Client: The target is a methyltransferase FkbM domain-containing protein from Alphaproteobacteria, possibly just one domain of it: MIIKALQKLKSFGFEPKNILDIGANKGKWTLEVRKKVFINSQYTLIEAIDYNELEKLTIKYNNITFKNLLLDEKEHIVTWYEKRNTGDSIFKENTGYFDDCKEINRKTTTLDLSFSNNEFFDLIKIDCQGAEISILKGGKSLIEKASIIILEVPFMGEYNKGAPNFYEHIEYMNNIGYRVYDIVELHRIKDILIQIDIIFIKKGHHFESKVDNLIKELGR

The starting binder is a nanobody, numbered sequentially: QVQLVESGGGLVQAGGSLRLSCAASGSIFGVIAMGWYRQAPGKQRELVAAILSSEETIYADSVKGRFTISRDNAKNTVYLQMNSLKPGDTAVYYCNLIRLLAGVVERYWGQGTQVTVSS

Folding the sequences together gives this model.
Amino acid sequence: MIIKALQKLKSFGFEPKNILDIGANKGKWTLEVRKKVFINSQYTLIEAIDYNELEKLTIKYNNITFKNLLLDEKEHIVTWYEKRNTGDSIFKENTGYFDDCKEINRKTTTLDLSFSNNEFFDLIKIDCQGAEISILKGGKSLIEKASIIILEVPFMGEYNKGAPNFYEHIEYMNNIGYRVYDIVELHRIKDILIQIDIIFIKKGHHFESKVDNLIKELGR
Amino acid sequence: QVQLVESGGGLVQAGGSLRLSCAASGSIFGVIAMGWYRQAPGKQRELVAAILSSEETIYADSVKGRFTISRDNAKNTVYLQMNSLKPGDTAVYYCNLIRLLAGVVERYWGQGTQVTVSS
Repeated sequence: MIIKALQKLKSFGFEPKNILDIGANKGKWTLEVRKKVFINSQYTLIEAIDYNELEKLTIKYNNITFKNLLLDEKEHIVTWYEKRNTGDSIFKENTGYFDDCKEINRKTTTLDLSFSNNEFFDLIKIDCQGAEISILKGGKSLIEKASIIILEVPFMGEYNKGAPNFYEHIEYMNNIGYRVYDIVELHRIKDILIQIDIIFIKKGHHFESKVDNLIKELGR
Repeated sequence: QVQLVESGGGLVQAGGSLRLSCAASGSIFGVIAMGWYRQAPGKQRELVAAILSSEETIYADSVKGRFTISRDNAKNTVYLQMNSLKPGDTAVYYCNLIRLLAGVVERYWGQGTQVTVSS
């Protein structure tokens, strides 16, 4: 569903030079999009967890890079459970009673602090399970320069207490000049819709006129 | 800052061999990989081979079984032994170093060395 939607946007002339994958995990979204839609784009992956898979991606593909960052609205210190000492210590931590519970202090940062004023991303994906609005608030300069934002948004319930609900995500995106374009993934648990992935397009972008023209062609 | 000095390129007949070397100097703390990319005229730069700090190796499919990457940790130098060379291996070969510092990936490139395989 996401691949077809991105291919449609490409048919409207969307050719992103720079793509930002926030909450990249092991990089599967980037690899699929790179292979099937935007092979020549530059990809920057942001992930708080230091996965070895991300290191291997940057070695294998010179148009993929990553930053191991914990993104927030502001810089501050949080307690983080260390997942990685070395490849060998990961196994020991999983088998030891206290080895899985190492605590470290970790500094958050913002999107705008993590990139120079000359950097831009045409397509931004955020999938951080409740941190999306906070990350967006820390990235006002980058978001103003973007054309398309993809968010994973809660539908029923809250993943975290006090996390923004569905309406708060839509309201925030509208307030920063973005509108809903498409719903590209549905996640259900026991037939209840828990979360969705939404493509937002910047209001006033020439894609709107192309969509309007297509709608005119389909009906009266 | 990281500096990469490449050597060992040149002209060779098809079926022949060459050995490339790349010495790294400067701020080499945090290196996670070194390796070789190549770029033929009109083509994008592509991975040839890499060796990770774990000593795991990665090869492009087009060179597996013909090329061997190795590392001399004492000299911070990587070598690419290229055997059974084909005209399709003709390219500029770039040494590459990848460093991870404070969660951020940094890439460094050598100036490139020409490898020409004549038929």

Consultant: All structures and binding outcomes here are predictions from modeled complexes, not measurements.

Client: What does Leu52Lys do in the binder's CDR2?

Consultant: It is predicted to be advantageous. Leucine rests against the target's helical Lys56 and Ile59. Lysine gives up the Lys56 contact but keeps Ile59 and forms a salt bridge with the target's Glu55. A long hydrocarbon stem with a charged tip seems to suit this mixed surface. This mutant becomes the template for further changes.

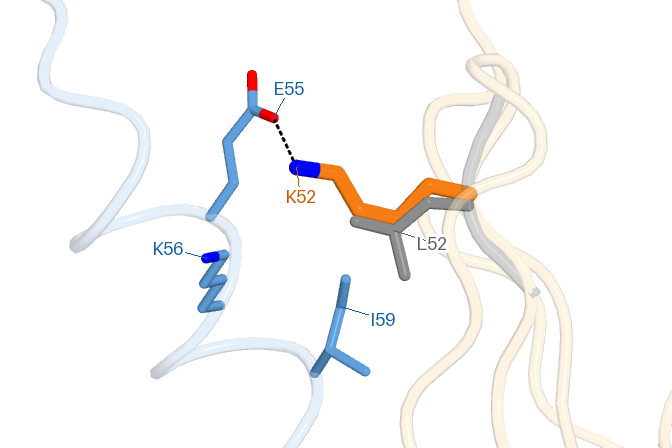
Leu52Lys beside target Glu55, Lys56 and Ile59, with the old side chain gray, the new one orange and target residues blue. Each close-up shows one of several predicted models, with close polar atoms joined by dashes; some don't hold up in repeat predictions, and the text doesn't count them.

Client: And Val104Thr, in CDR3?

Consultant: The change is predicted to be tolerated, with no clear gain. Valine lies against the target's Lys67, whereas the similarly shaped threonine hydrogen-bonds to it. The two interactions may be worth about the same here. The template keeps valine.

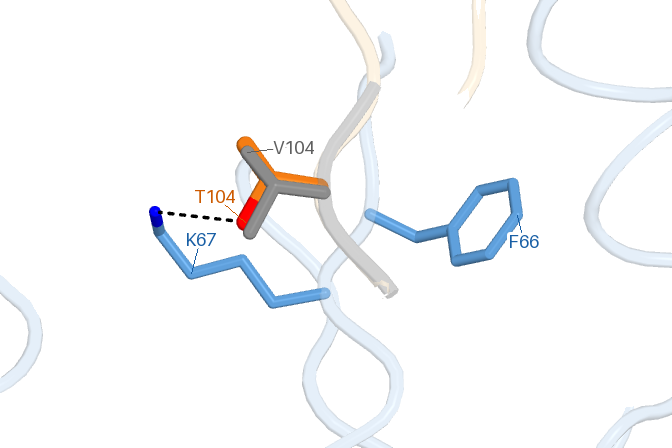
Val104Thr with target Phe66 and Lys67.

Client: What about Ile32Arg in CDR1?

Consultant: That is expected to hurt. Arginine retains isoleucine's packing on the target's Glu55 and adds salt bridges to Asp50 and Glu55. Elsewhere, binder Leu47 meets target Ile59, and binder Lys52 settles against Glu55. However, binder Tyr37 and Leu100 lose their packing on target Asn62 and Phe66, respectively, which may outweigh the gains. The template stands.

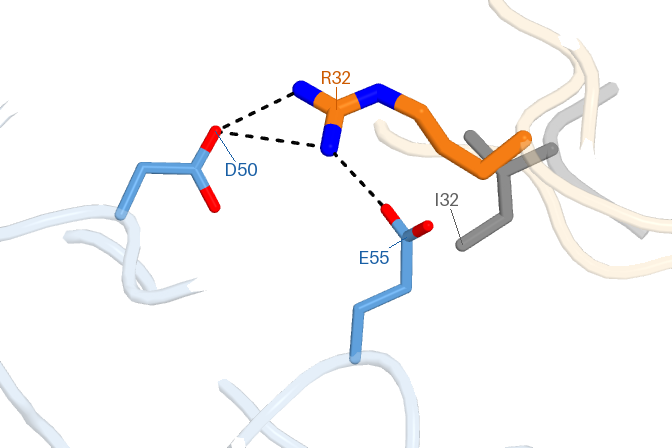
Ile32Arg with target Asp50 and Glu55.

Client: How does Ile58Leu/Ala102Asp/Val105Thr fare?

Consultant: Predicted binding is essentially unchanged. In CDR2, leucine touches the target's Ile59 just as isoleucine does. In CDR3, neither residue at 102 has a lasting contact. Thr105 preserves valine's packing and backbone pairing with target Phe66, adding a hydrogen bond to that backbone and contact with Thr58. The individual effects cannot be separated, and none of these changes is kept.

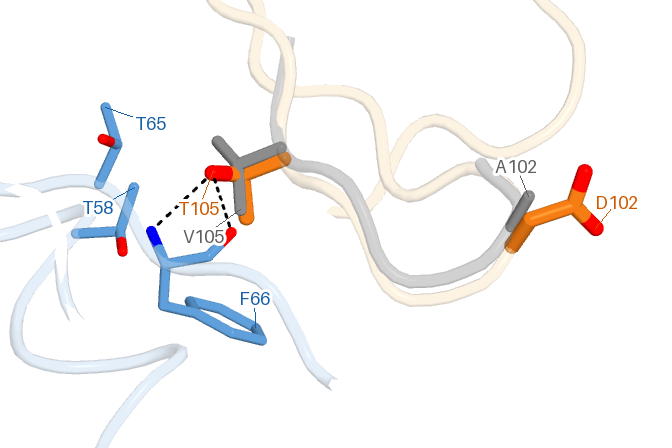
Val105Thr and Ala102Asp with target Thr58, Thr65 and Phe66.

Client: What happens with Ile98Val in CDR3?

Consultant: This mutant is predicted to bind more weakly. Isoleucine sits against the target's Thr58 and Ile59, while the shorter valine only grazes Thr58. The binder's framework Tyr37 gains hydrogen bonds to the backbone of target Lys60 and Asn62, apparently too little to offset the lost packing. Isoleucine stays in the template.

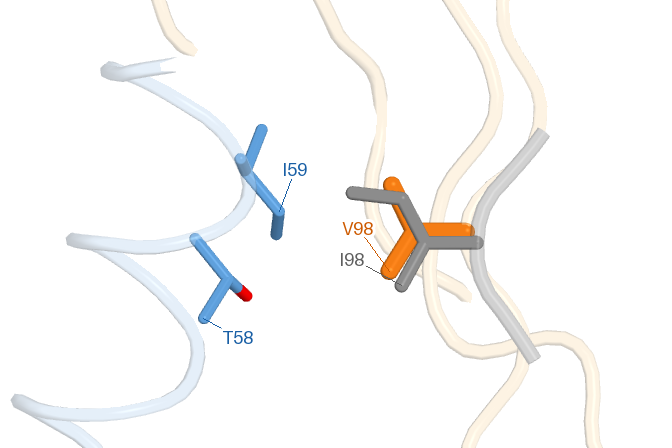
Ile98Val with target Thr58 and Ile59.

Client: And Arg107Gln, also in CDR3?

Consultant: By the model, it is far less likely to bind. Arginine hydrogen-bonds to the backbone of target Thr58, Tyr61 and Ile64 and leans on Asn62. With glutamine, no reliable bound arrangement emerges. It probably lacks the reach and the spread of hydrogen-bond donors to bridge those backbone oxygens. Arginine remains.

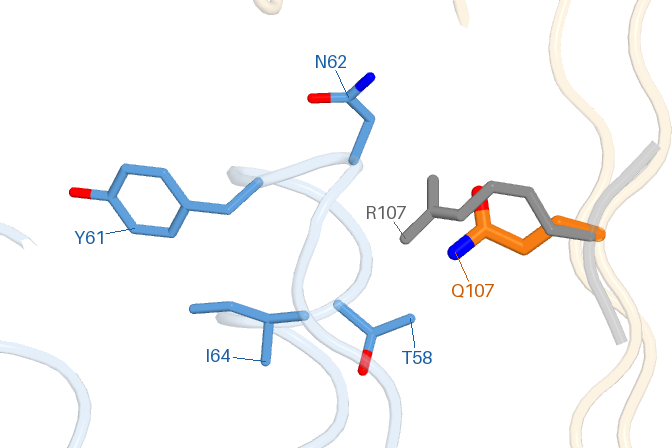
Arg107Gln, overlaid on the earlier design's pose, with target Thr58, Tyr61, Asn62 and Ile64.

Client: What about changing the binder's own residue 55, with Glu55Gly?

Consultant: It is predicted to be neutral. Neither glutamate nor glycine at this CDR2 position holds a contact with the target, so there seems little to lose or gain. The template is unchanged.

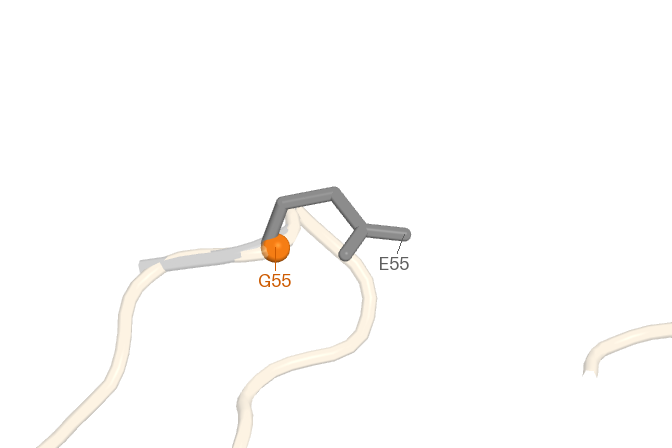
Binder Glu55Gly, with no target residue near enough to show.

Client: How about Val105Asn?

Consultant: The prediction is that it is severely damaging. Valine pairs its backbone with the target's Phe66 strand and packs against that residue, whereas the asparagine mutant has no convincing placement. Since threonine was tolerated among other changes, polarity alone is an unlikely cause. Valine and threonine both branch at the beta carbon, favoring a strand shape that asparagine may support poorly. The change is dropped.

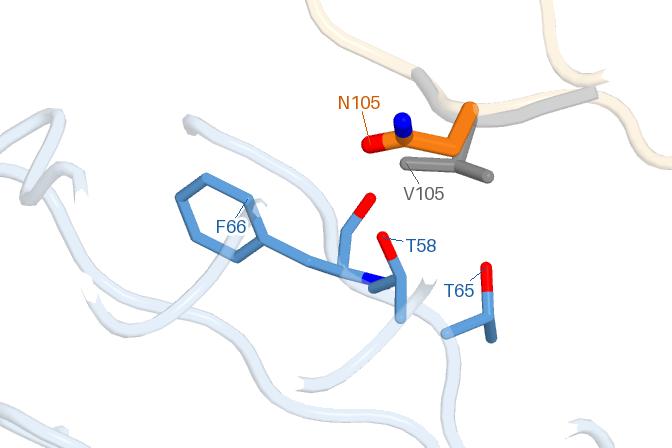
Val105Asn with target Thr58, Thr65 and Phe66.

Client: What does Ile32Arg/Ile98Val/Val105Thr give?

Consultant: It is expected to be a stronger binder, and it becomes the template. Arg32 again adds salt bridges to target Asp50 and Glu55, while Val98 gives up most of isoleucine's packing. Thr105 keeps valine's Phe66 contacts, hydrogen-bonds to that backbone with its hydroxyl, and touches target Thr58 and Thr65. Binder Tyr37 gains bonds to the backbone of target Lys60 and Asn62.

Ile32Arg and Ile98Val were each predicted to hurt alone, so no single change can take the credit. Perhaps together they let the binder seat differently, since the packing lost with Arg32 alone survives here.

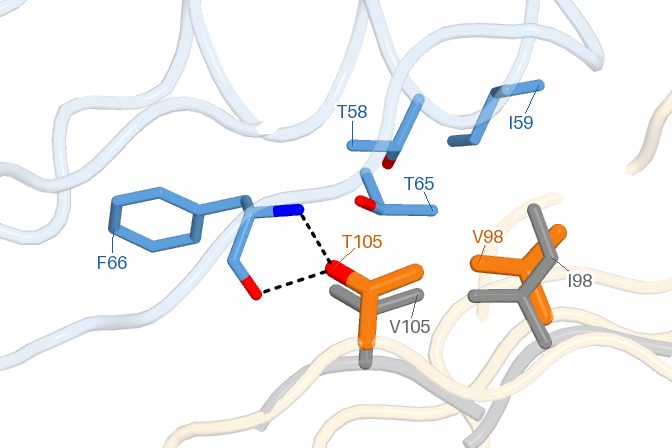
Val105Thr and Ile98Val with target Thr58, Ile59, Thr65 and Phe66.

Client: And Leu100Val in CDR3?

Consultant: It is expected to hurt badly. Leucine lies against the target's Phe66, and with valine the model finds no dependable complex. Valine is also hydrophobic, so the likely problem is shape: it may be too short to reach the aromatic ring. Leucine is retained.

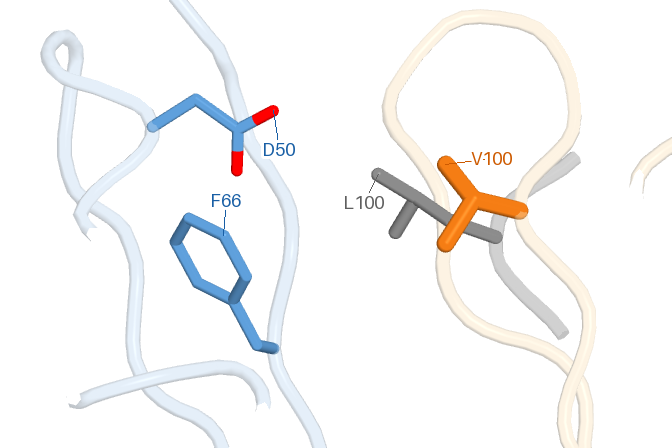
Leu100Val with target Asp50 and Phe66.

Client: What is the effect of Glu56Ile in CDR2?

Consultant: Weaker binding is predicted. The binder's glutamate forms a salt bridge with the target's Lys56. Isoleucine cannot pair with that charge and finds no steady contact in its place, which plausibly explains the loss. The template keeps glutamate.

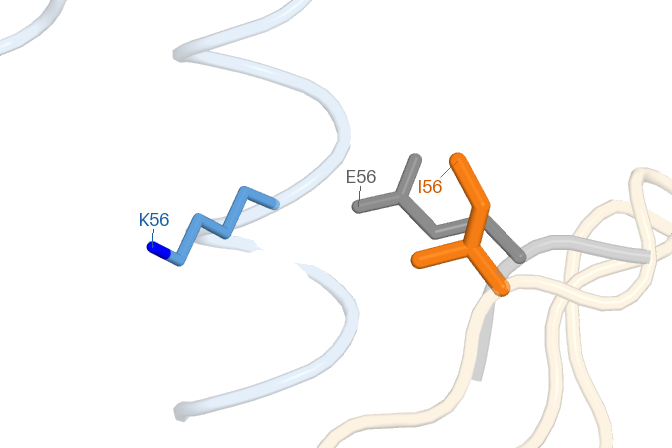
Binder Glu56Ile with target Lys56.

Client: What about Arg32Tyr?

Consultant: This mutant is much less likely to bind, by the model. Arginine pairs with the target's acidic Asp50 and Glu55, while the tyrosine version has no trustworthy pose. Losing the charge may not be the whole story, because neutral isoleucine served in earlier templates. The rigid ring may also fit poorly. Arginine stays.

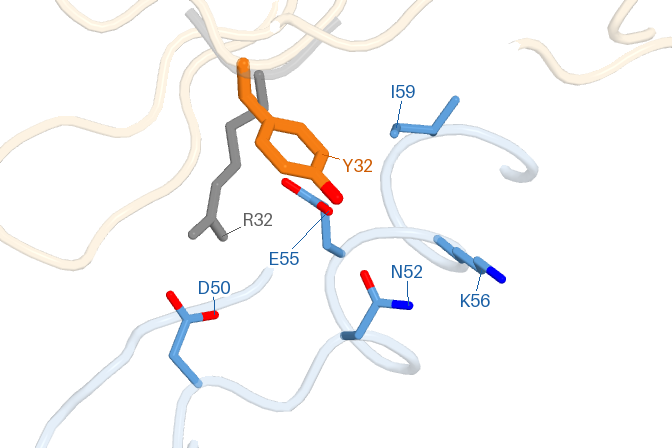
Arg32Tyr, overlaid on the earlier design's pose, with target Asp50, Asn52, Glu55, Lys56 and Ile59.

Client: How does Val104Thr do on the current template?

Consultant: Here it is predicted to bind more tightly. Threonine now both packs against the target's Lys67, as valine does, and hydrogen-bonds to it. Earlier it merely traded one interaction for the other. The intervening changes, including neighboring Thr105, may position it better. This mutant is the new template.

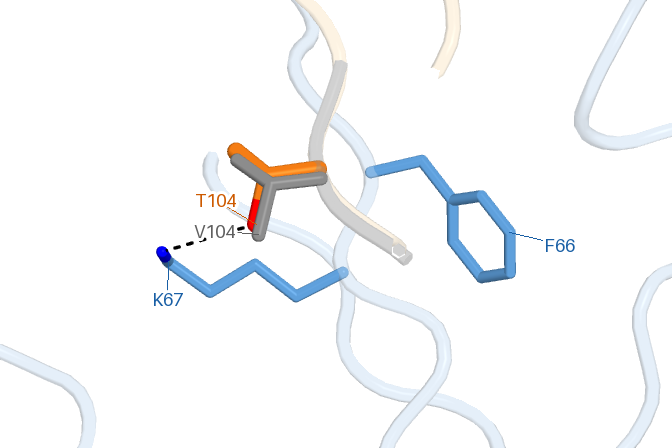
Val104Thr with target Phe66 and Lys67.

Client: And Phe29Ala in CDR1?

Consultant: It is predicted to be highly damaging. Neither side chain has a stable contact with the target, although binder Tyr37 loses its bonds to the backbone of target Lys60 and Asn62. Direct contacts do not explain so large an effect; phenylalanine may support the shape of CDR1 from within. It stays in the template.

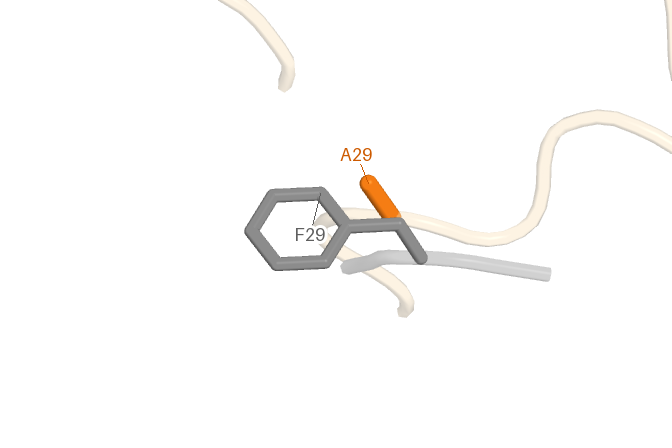
Phe29Ala, with no target residue near enough to show.

Client: What does the binder's Glu55Gly do in this background?

Consultant: Again it is predicted to be tolerated, without benefit. Both residues remain clear of the target, and the template keeps glutamate.

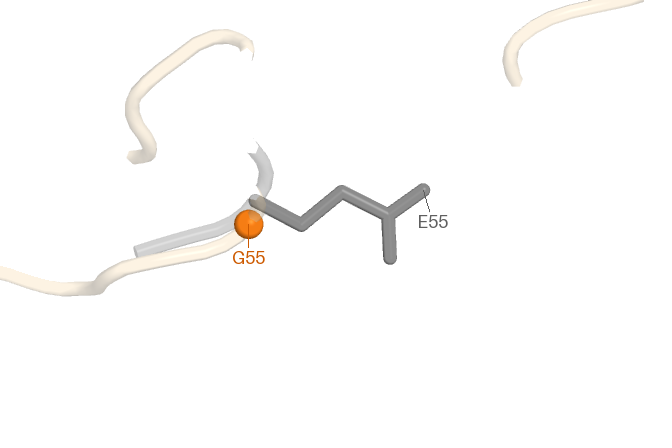
Binder Glu55Gly, with no target residue within drawing range.

Client: How about Ala50Met/Ile58His/Thr105Tyr?

Consultant: That is expected to be a far weaker binder. In CDR2, Met50 packs on the target's Ile59, which alanine only brushes, while His58 nearly loses isoleucine's contact with it. Tyr105 keeps the backbone pairing with target Phe66 and reaches Glu55, but lacks threonine's side-chain bond to the Phe66 backbone. Binder Arg32 loses its salt bridge to target Asp50, binder Glu56 its bridge to Lys56, and binder Thr104 its hydrogen bond to Lys67. Added bulk may shift the interface, though no single change can be blamed. None is kept.

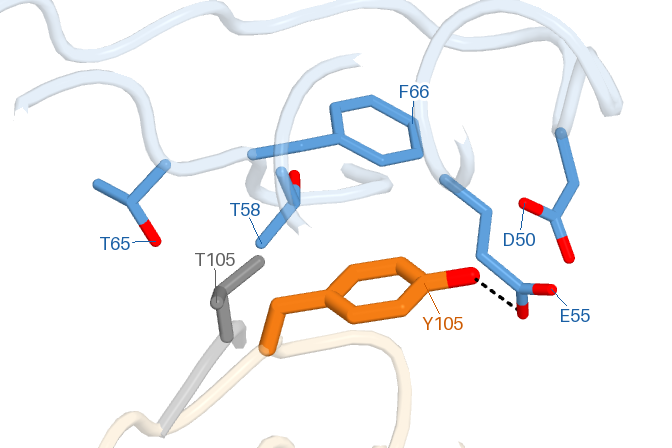
Thr105Tyr with target Asp50, Glu55, Thr58, Thr65 and Phe66.

Client: Which design comes out best overall?

Consultant: The template carrying Ile32Arg/Leu52Lys/Ile98Val/Val104Thr/Val105Thr. It is predicted to bind far more tightly than the start, with a confidently modeled interface.

Its sequence is: QVQLVESGGGLVQAGGSLRLSCAASGSIFGVRAMGWYRQAPGKQRELVAAIKSSEETIYADSVKGRFTISRDNAKNTVYLQMNSLKPGDTAVYYCNLVRLLAGTTERYWGQGTQVTVSS

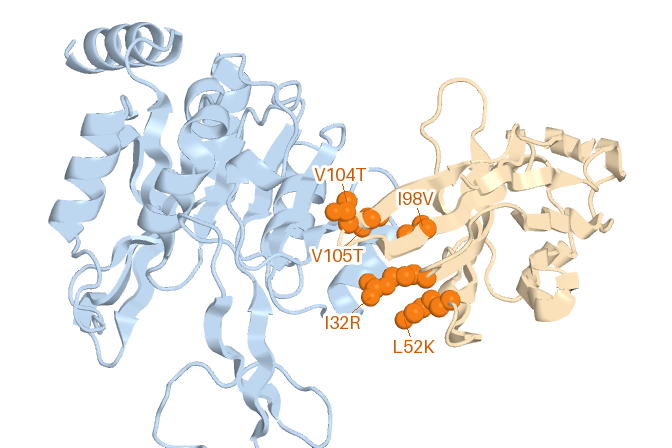
The whole final complex, with the target pale blue, the binder pale orange and side chains differing from the start as orange spheres.

Client: So what does this target want from a binder?

Consultant: The predictions favor a CDR3 that runs along the target's strand, with binder residues 103 and 105 pairing backbone to backbone with Asn68 and Phe66. They favor a small beta-branched side chain at binder 105, threonine at 104 for target Lys67, leucine at 100 for Phe66, and arginine at 107 for the backbone around Thr58 to Ile64.

Along the target's helix, they favor matched charges: binder Lys52 for Glu55, binder Glu56 for Lys56, and binder Arg32 for Asp50 and Glu55, the last only alongside Val98 and Thr105. The binder's Ala33 and Ile58 cover the hydrophobic Ile59, while framework Tyr37 and Trp109 meet Asn62.

In the binder, the predictions argue against shortening Leu100 or Arg107, removing the charge at 56, placing asparagine at 105 or tyrosine at 32, and crowding positions 50, 58 and 105 together. They also favor keeping Phe29, even though it has no steady contact with the target.